Side-chain replacements in a minibinder against an SseB N-terminal domain protein

The surface covered by the binder comprised an exposed β-strand, the loop following it, and neighbouring nonpolar side chains, several on one face of a helix. It belonged to an SseB protein N-terminal domain-containing protein from Actinomycetes. All structures and effects on binding described here were computed, and none was measured in a laboratory.

Target sequence: MTTAEEFTLARVFDVVDPETGPGFEPGHPVVEDPEELRALVAYLTGGTPVLVTPSLLDDVLAPDRTAVVPMNFLTDGTWIWTDTVTYYLENHGLAPESGLLGHIRARGTVAPVPPDVVGRAAGFVLAPPAERTPVWSAG

Starting binder, 65 residues: MEIYRFQLNDKEYVVIRDEQGNNRVYLAHRDDDGTLRLAEPFIVKSGLPISPRLIELLKKRIEQQ

Here is the predicted structure of the unmutated complex.
Amino acid sequence: MTTAEEFTLARVFDVVDPETGPGFEPGHPVVEDPEELRALVAYLTGGTPVLVTPSLLDDVLAPDRTAVVPMNFLTDGTWIWTDTVTYYLENHGLAPESGLLGHIRARGTVAPVPPDVVGRAAGFVLAPPAERTPVWSAG
Amino acid sequence: MEIYRFQLNDKEYVVIRDEQGNNRVYLAHRDDDGTLRLAEPFIVKSGLPISPRLIELLKKRIEQQ
Repeated sequence: MTTAEEFTLARVFDVVDPETGPGFEPGHPVVEDPEELRALVAYLTGGTPVLVTPSLLDDVLAPDRTAVVPMNFLTDGTWIWTDTVTYYLENHGLAPESGLLGHIRARGTVAPVPPDVVGRAAGFVLAPPAERTPVWSAG
Repeated sequence: MEIYRFQLNDKEYVVIRDEQGNNRVYLAHRDDDGTLRLAEPFIVKSGLPISPRLIELLKKRIEQQ
């Protein structure tokens, strides 16, 4: 059960271009059903905070929206995601990555996570790049 | 986005380099619920990627304050 791969970290972006930065591919899935959208947002916002920062990022799809995108990390005990995922879902309809989406559908509802699991999730997020694969899937 | 943790003088710090190349250095504080909360001790202007050289520079700057 608990191993070096205890958590799965959800990606946000489809690509991180060395010159133009992070982005989404044109075919990225969109959540159009309002009931599905509300359910996904409820799950994602109900996660337990792992790493919380006051910093905000610019919206990569709306150049006039600066410092509006949060970057806090949350978990349900199995997956870790950022509320960056939630921002792009709510404001642009962009679906979470397929692995996270499938996980949420199977789980149904999110529950609070005990502090010892939260601490391990934080350690997972902060692991030095040299000690694990250096590529973050989305930046 | 790159995240790196380091310790200095019994305090834990986290540096985050965003996709726009800005480095921000935070003092990290672990809450009783296990959450790691970052407070902003200072902002380092756009510059070097996270590297051992950058971390040493940040440590020196923190010690001068």

In the starting model, the binder's fourth strand paired with the target strand, binder L36 and L38 forming backbone hydrogen bonds along target V50 to V52. Each trial altered the parent sequence, meaning the best binder at that point, and was compared with it.

Trial 1. E19F/T35Y replaced binder E19, a loop residue resting on target P22, and T35, a fourth-strand residue that touched target P49 and V50 and hydrogen-bonded to the P49 backbone. The predicted effect was unfavorable for binding. F19 reached target F13, V16 and P22, but Y35 kept only its packing against P49, the pose shifted, and binder L36 lost its backbone bond to target V50. Disturbed strand pairing may have outweighed the added nonpolar contact.

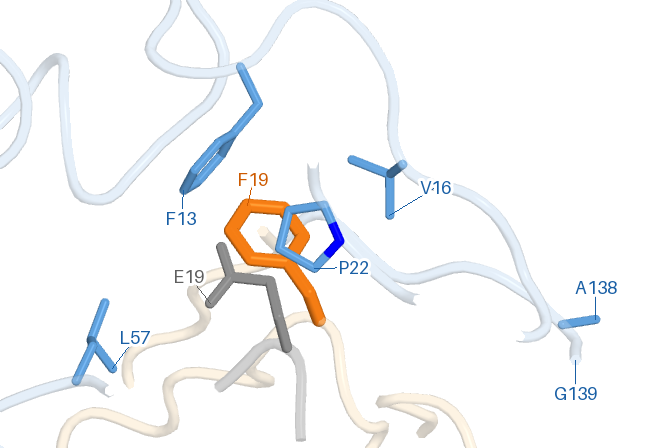
E19F is shown near target F13, V16 and P22, with the old side chain gray, the new one orange and target residues blue. Dashes in these pictures mark polar contacts in a single prediction; a bond that most other predictions lack is treated as absent in the text.

Trial 2. G34L/L38Y altered the fourth strand, where G34 grazed target V50, P115, V118 and G119, and L38 lay against target L51, V52 and T53. The pair was predicted to weaken binding greatly. No reliable pose emerged; either larger side chain could have crowded the interface.

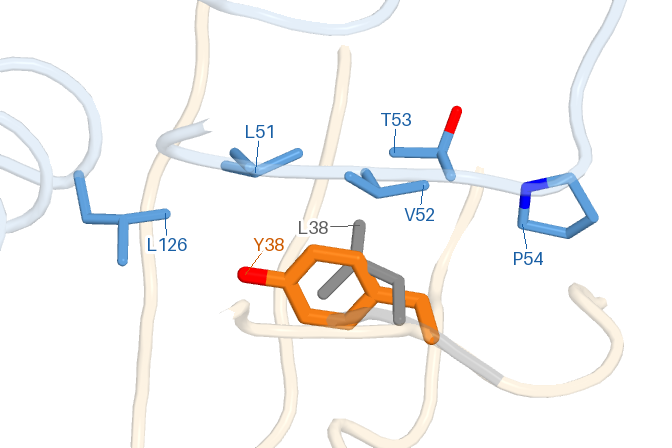
L38Y is shown with target L51, V52, T53 and P54.

Trial 3. R5M/E19R changed first-strand R5, which contacted target L126, and binder E19, which contacted target P22. The modelled binder now bound more readily and became the parent sequence. M5 stayed on L126, while R19 skimmed target D17 to G21. Methionine plausibly suited the leucine, and arginine the acidic target D17 and E19, but their contributions were not separated.

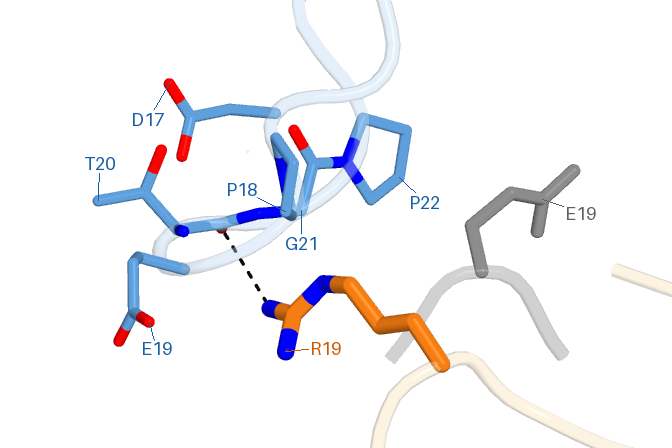
E19R is shown near target D17 to P22, with the old binder laid onto the new pose.

Trial 4. A39G/E40G removed two loop side chains at target P54, which A39 brushed and E40 packed against. Predicted affinity sank far below that of the parent sequence. Both glycines only grazed P54, binder Y26 lost its hydrogen bond to target T53, and binder L38 its packing on target V52. A more flexible loop may have loosened these neighbours.

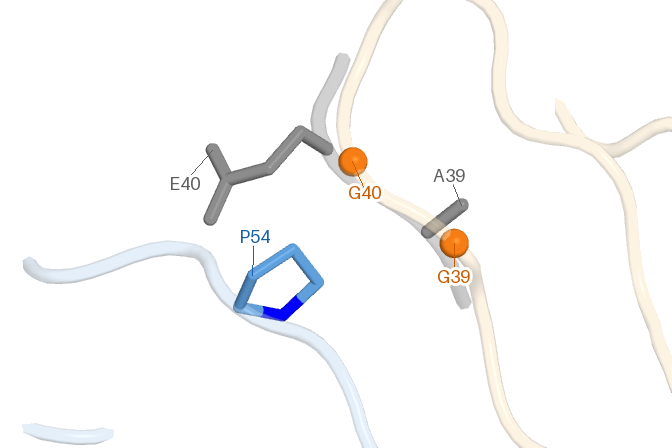
A39G and E40G are shown with target P54.

Trial 5. I3A/R37Y replaced first-strand I3, which lay against target F73 and L126, and fourth-strand R37, in marginal contact with target V52. Binding was expected to decrease. Y37 settled on V52, but A3 scarcely reached L126, and the pose shifted, costing contacts with target M71 and T53 among others. Lost nonpolar bulk at position 3 was a plausible cause.

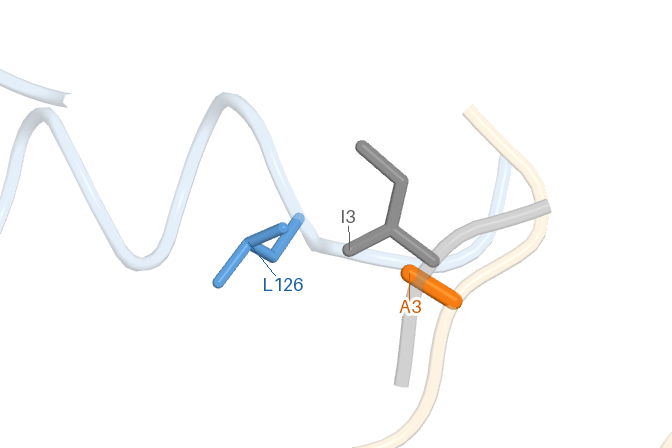
I3A is shown near target L126, with the old binder laid onto the new pose.

Trial 6. Q7H/A39Y changed first-strand Q7, which had no consistent target contact, and A39, which brushed target P54. The computed effect on binding was unfavorable. Neither new residue engaged the target. Despite gains elsewhere, the binder Y26 and L38 contacts lost in trial 4 disappeared again, suggesting an indirect disturbance from the loop.

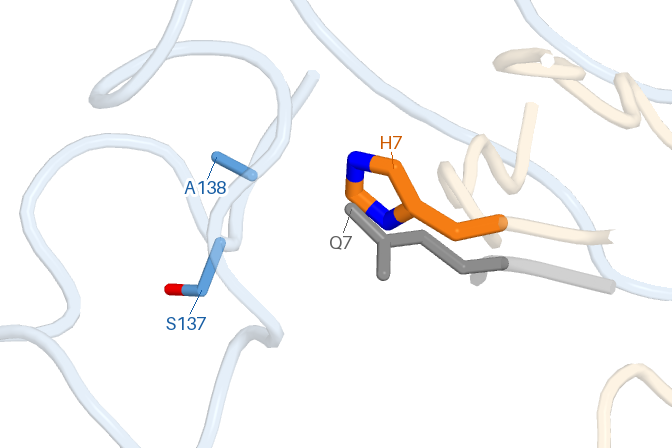
Q7H is shown with target S137 and A138.

Trial 7. A39I/I55G replaced A39, beside target P54, and I55, a helix residue without lasting target contact. The screen predicted much weaker binding. Neither new residue held a contact, and binder Y26 lost its bond to target T53. The contacts explained little of so large a loss, although glycine might have destabilized the helix.

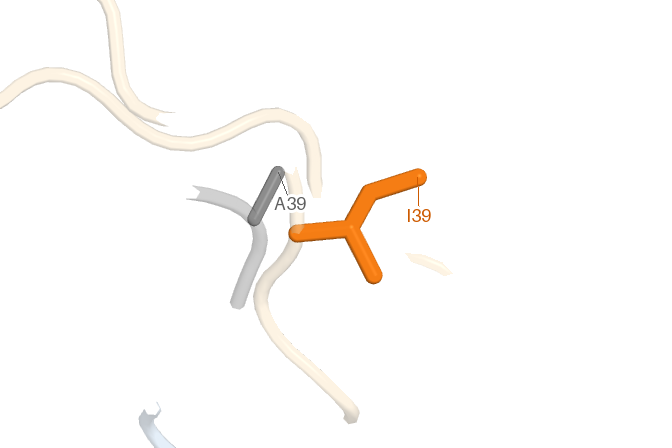
A39I is shown, with no target residue close enough to be drawn.

Trial 8. T35Y/P52M changed T35, hydrogen-bonded to the target P49 backbone, and P52, a helix residue that did not steadily touch the target. This binder was predicted to bind far less readily. It could not be placed with confidence. Tyrosine may again have been unable to supply threonine's hydrogen bond, though an effect of P52M on the fold remained possible.

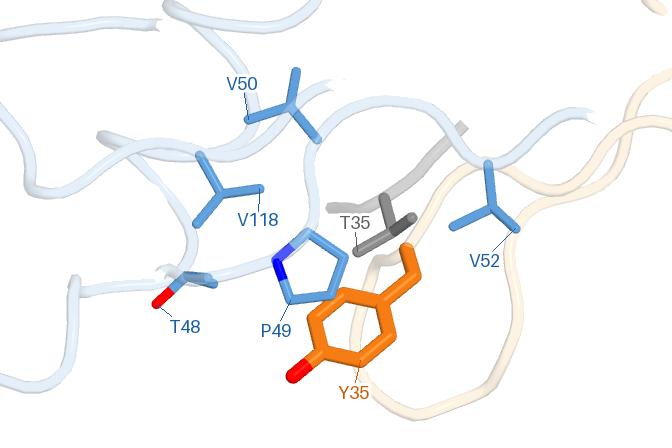
T35Y is shown with target T48, P49 and V50.

Trial 9. D33N/L38S replaced loop residue D33, in light contact with target P115 and V118, and L38, seated on target L51 to T53. Computed affinity fell far below the parent's. The pose was unresolved; a small, polar serine would probably have left that part of the target strand poorly covered.

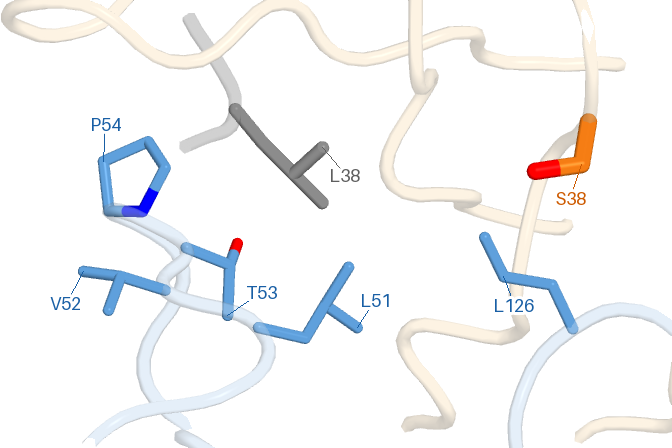
L38S is shown near target L51 to P54, with the variant laid onto the earlier design's pose.

Trial 10. L36I altered a single fourth-strand residue, which touched target L51 and shared backbone hydrogen bonds with target V50 and V52. Binding was expected to increase, and the replacement was carried forward. I36 preserved those contacts and added target A122, while binder R19 gained target V16. The β-branched isoleucine, well suited to strands, probably fitted better between the target's strand and helix.

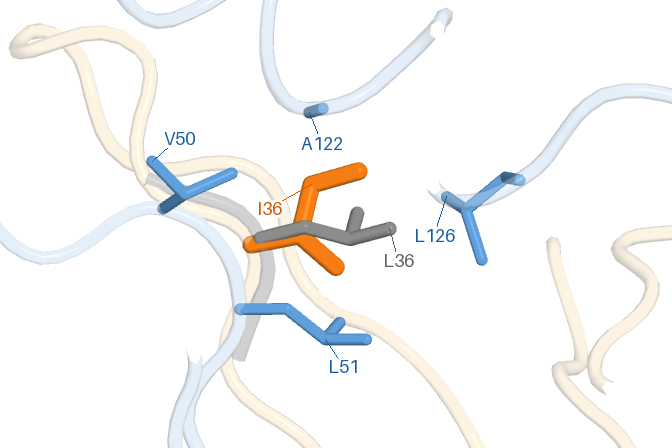
L36I is shown with target V50, L51, A122 and L126.

Trial 11. Y4E/I36L changed first-strand Y4, which rested on target P128 and P129, and I36, which touched target L51 and A122. The predicted effect was strongly unfavorable for binding. E4 made no stable contact, L36 fell short of A122, and binder I3 and I16 left target F73 and M71, respectively. Reversing trial 10 presumably cost something, and replacing an aromatic ring with a charge beside the prolines may have added to it.

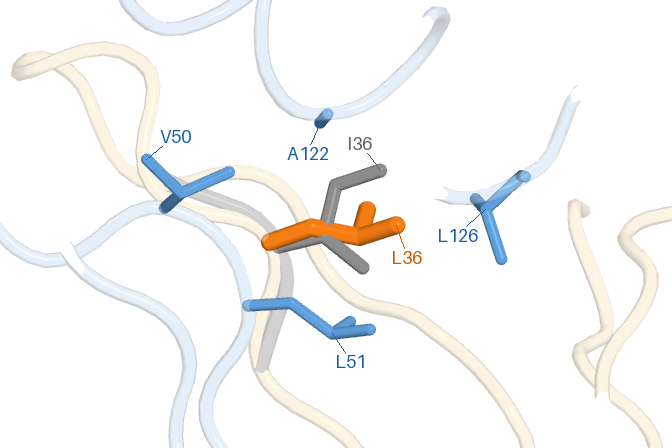
I36L is shown with target V50, L51, A122 and L126.

Trial 12. M1V/I3Q replaced N-terminal M1, in contact with target M71 and W136, and I3, in contact with target F73. Together they were predicted to weaken binding substantially. V1 retained only W136, Q3 lay on target L126 instead of F73, and binder Y26 lost its bond to target T53. One shorter and one more polar side chain probably covered this hydrophobic patch less well.

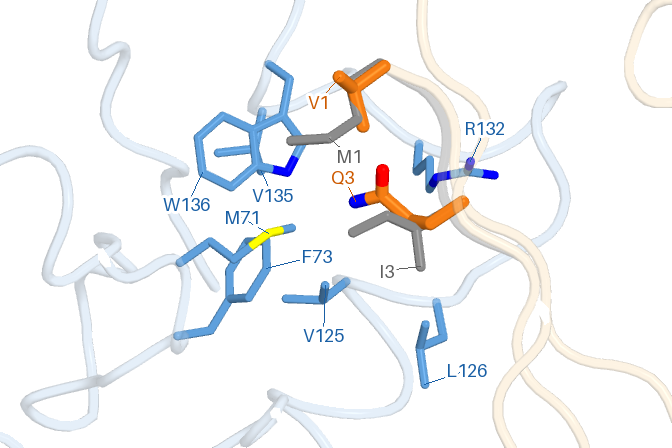
M1V and I3Q are shown with target M71, F73, L126 and W136.

Trial 13. D33P/L38Q changed D33, at the edge of target P115 and V118, and L38, on target L51 to T53. In the model, the binder bound far less readily. No dependable pose was found. A polar amide beside target L51, a loop constrained by proline, or both could have been responsible.

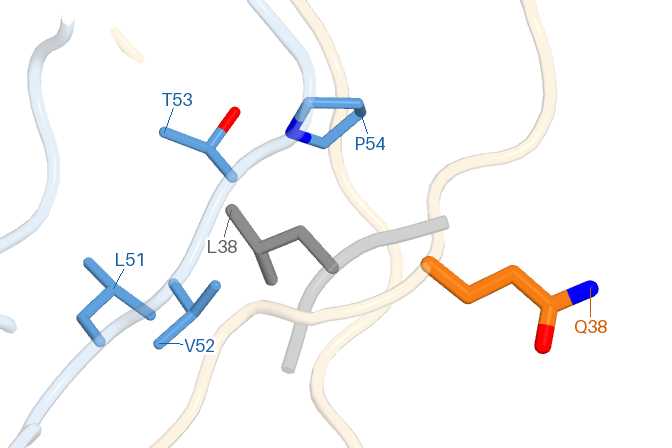
L38Q is shown near target L51 to P54, with the variant laid onto the earlier design's pose.

Trial 14. Y4H alone replaced the tyrosine lying against target P128 and P129. Predicted affinity dropped below that of the parent sequence. H4 kept only P128, and binder I3 and I16 again left target F73 and M71. Together with trial 11, this suggested that the larger ring both covered the prolines and helped position the neighbouring binder residues.

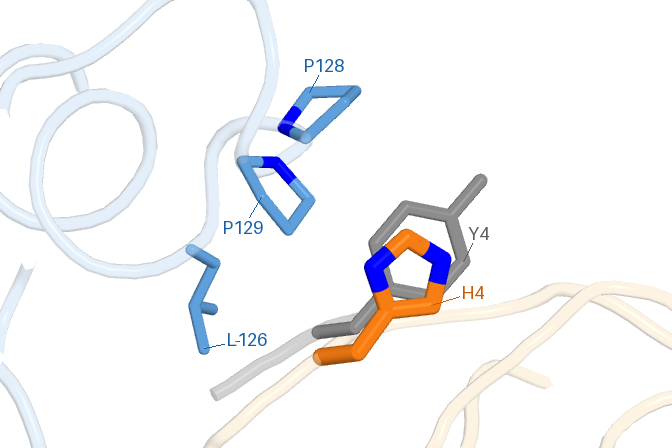
Y4H is shown with target L126, P128 and P129.

Trial 15. G34D/L38F replaced G34, which grazed target V50 and helix residues from P115 to A122, and L38, packed along target L51 to T53. Binding was expected to decrease sharply. The binder's placement was uncertain, as in trial 2. Both trials enlarged positions 34 and 38 together, so crowding at either could have explained them.

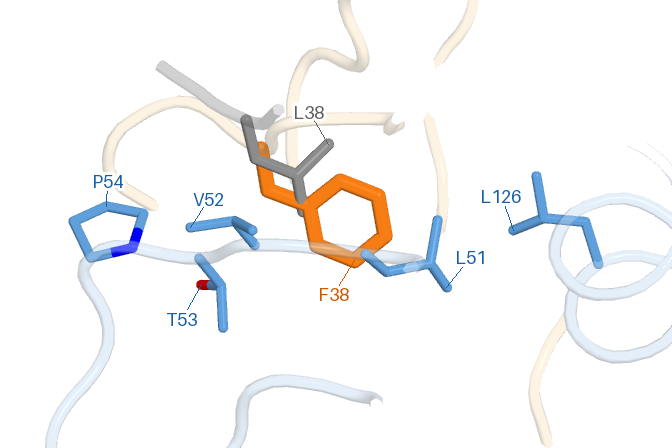
L38F is shown with target L51, V52, T53 and P54.

Trial 16. I36V/L38M changed I36, against target L51 and A122, and L38, against target L51 to T53. The computed effect was highly unfavorable for binding. Backbone pairing survived, but V36 missed A122, M38 no longer packed against target V52, and binder Y26 lost its bond to T53. Side-chain shape therefore seemed to matter here as well as hydrophobicity.

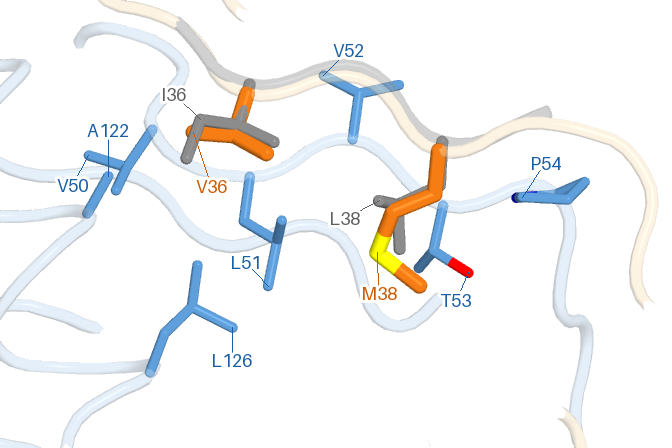
I36V and L38M are shown with target V50 to P54 and A122.

Trial 17. Q20F/D33N replaced two loop residues: Q20, by then without persistent target contact, and D33, which skimmed target P115 and V118. The binder was predicted to bind more readily and became the parent sequence. F20 and N33 engaged the target no more than their predecessors. Binder R19 moved from target V16 to G21 and binder R37 gained target V52, but both shifts had also accompanied predicted losses, so the contacts did not explain the gain.

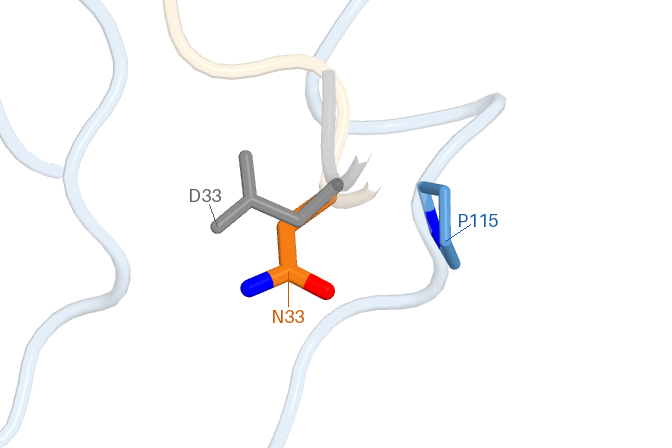
D33N is shown with target P115.

Trial 18. R24H/L48E changed third-strand R24, which brushed target S55, and loop residue L48, which had no regular target contact. Modelled affinity sank far below the parent's. Neither new residue held a contact, while binder I3, I16 and R19 lost target F73, M71 and G21, respectively. The effect appeared indirect, perhaps arising from altered packing within the binder.

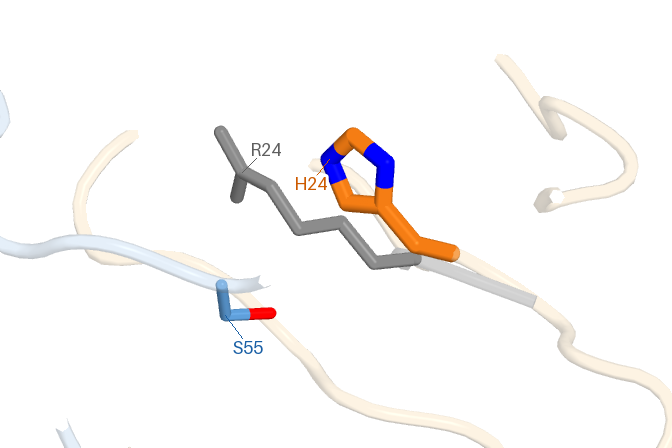
R24H is shown with target S55.

The best design came from trial 17 and carried R5M/E19R/Q20F/D33N/L36I. Its interface was modelled with confidence, and its predicted binding was far better than that of the starting binder.

Final sequence: MEIYMFQLNDKEYVVIRDRFGNNRVYLAHRDDNGTIRLAEPFIVKSGLPISPRLIELLKKRIEQQ

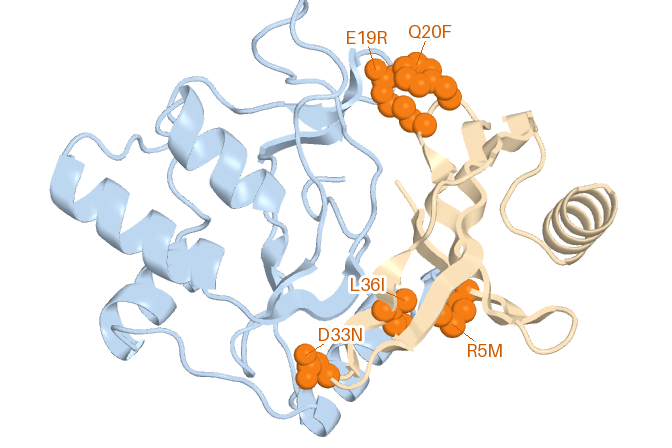
The whole final complex is shown with the target pale blue, the binder pale orange and side chains differing from the start as orange spheres.

Overall, the predictions favored a binder strand paired with target P49 to T53. On the binder, this meant threonine at 35 to hydrogen-bond to the target P49 backbone, isoleucine at 36 to reach target L51 and A122, and leucine at 38 to cover target L51 to T53. Only L36I was shown to improve predicted binding on its own. Nearby, binder Y26 hydrogen-bonded to target T53 and S55, and every variant that lost the T53 bond fared worse.

The predictions also favored nonpolar cover of the adjoining patch: binder M1 and I16 on target M71, I3 on target F73, and M5 and V14 on target L126. Tyrosine was preferred to histidine at binder position 4, although its proline contacts were not evident in the final model. Binder R19, introduced together with M5, ended up hydrogen-bonded to the backbone of target E19 and T20.

Disfavored variants included those with aromatic, polar or methionine side chains at binder position 38, added bulk at 34, tyrosine at 35, a small or polar residue at 3, or changes to the loop at 39 and 40. Each of these came with a second replacement, so the individual penalties remained inferred.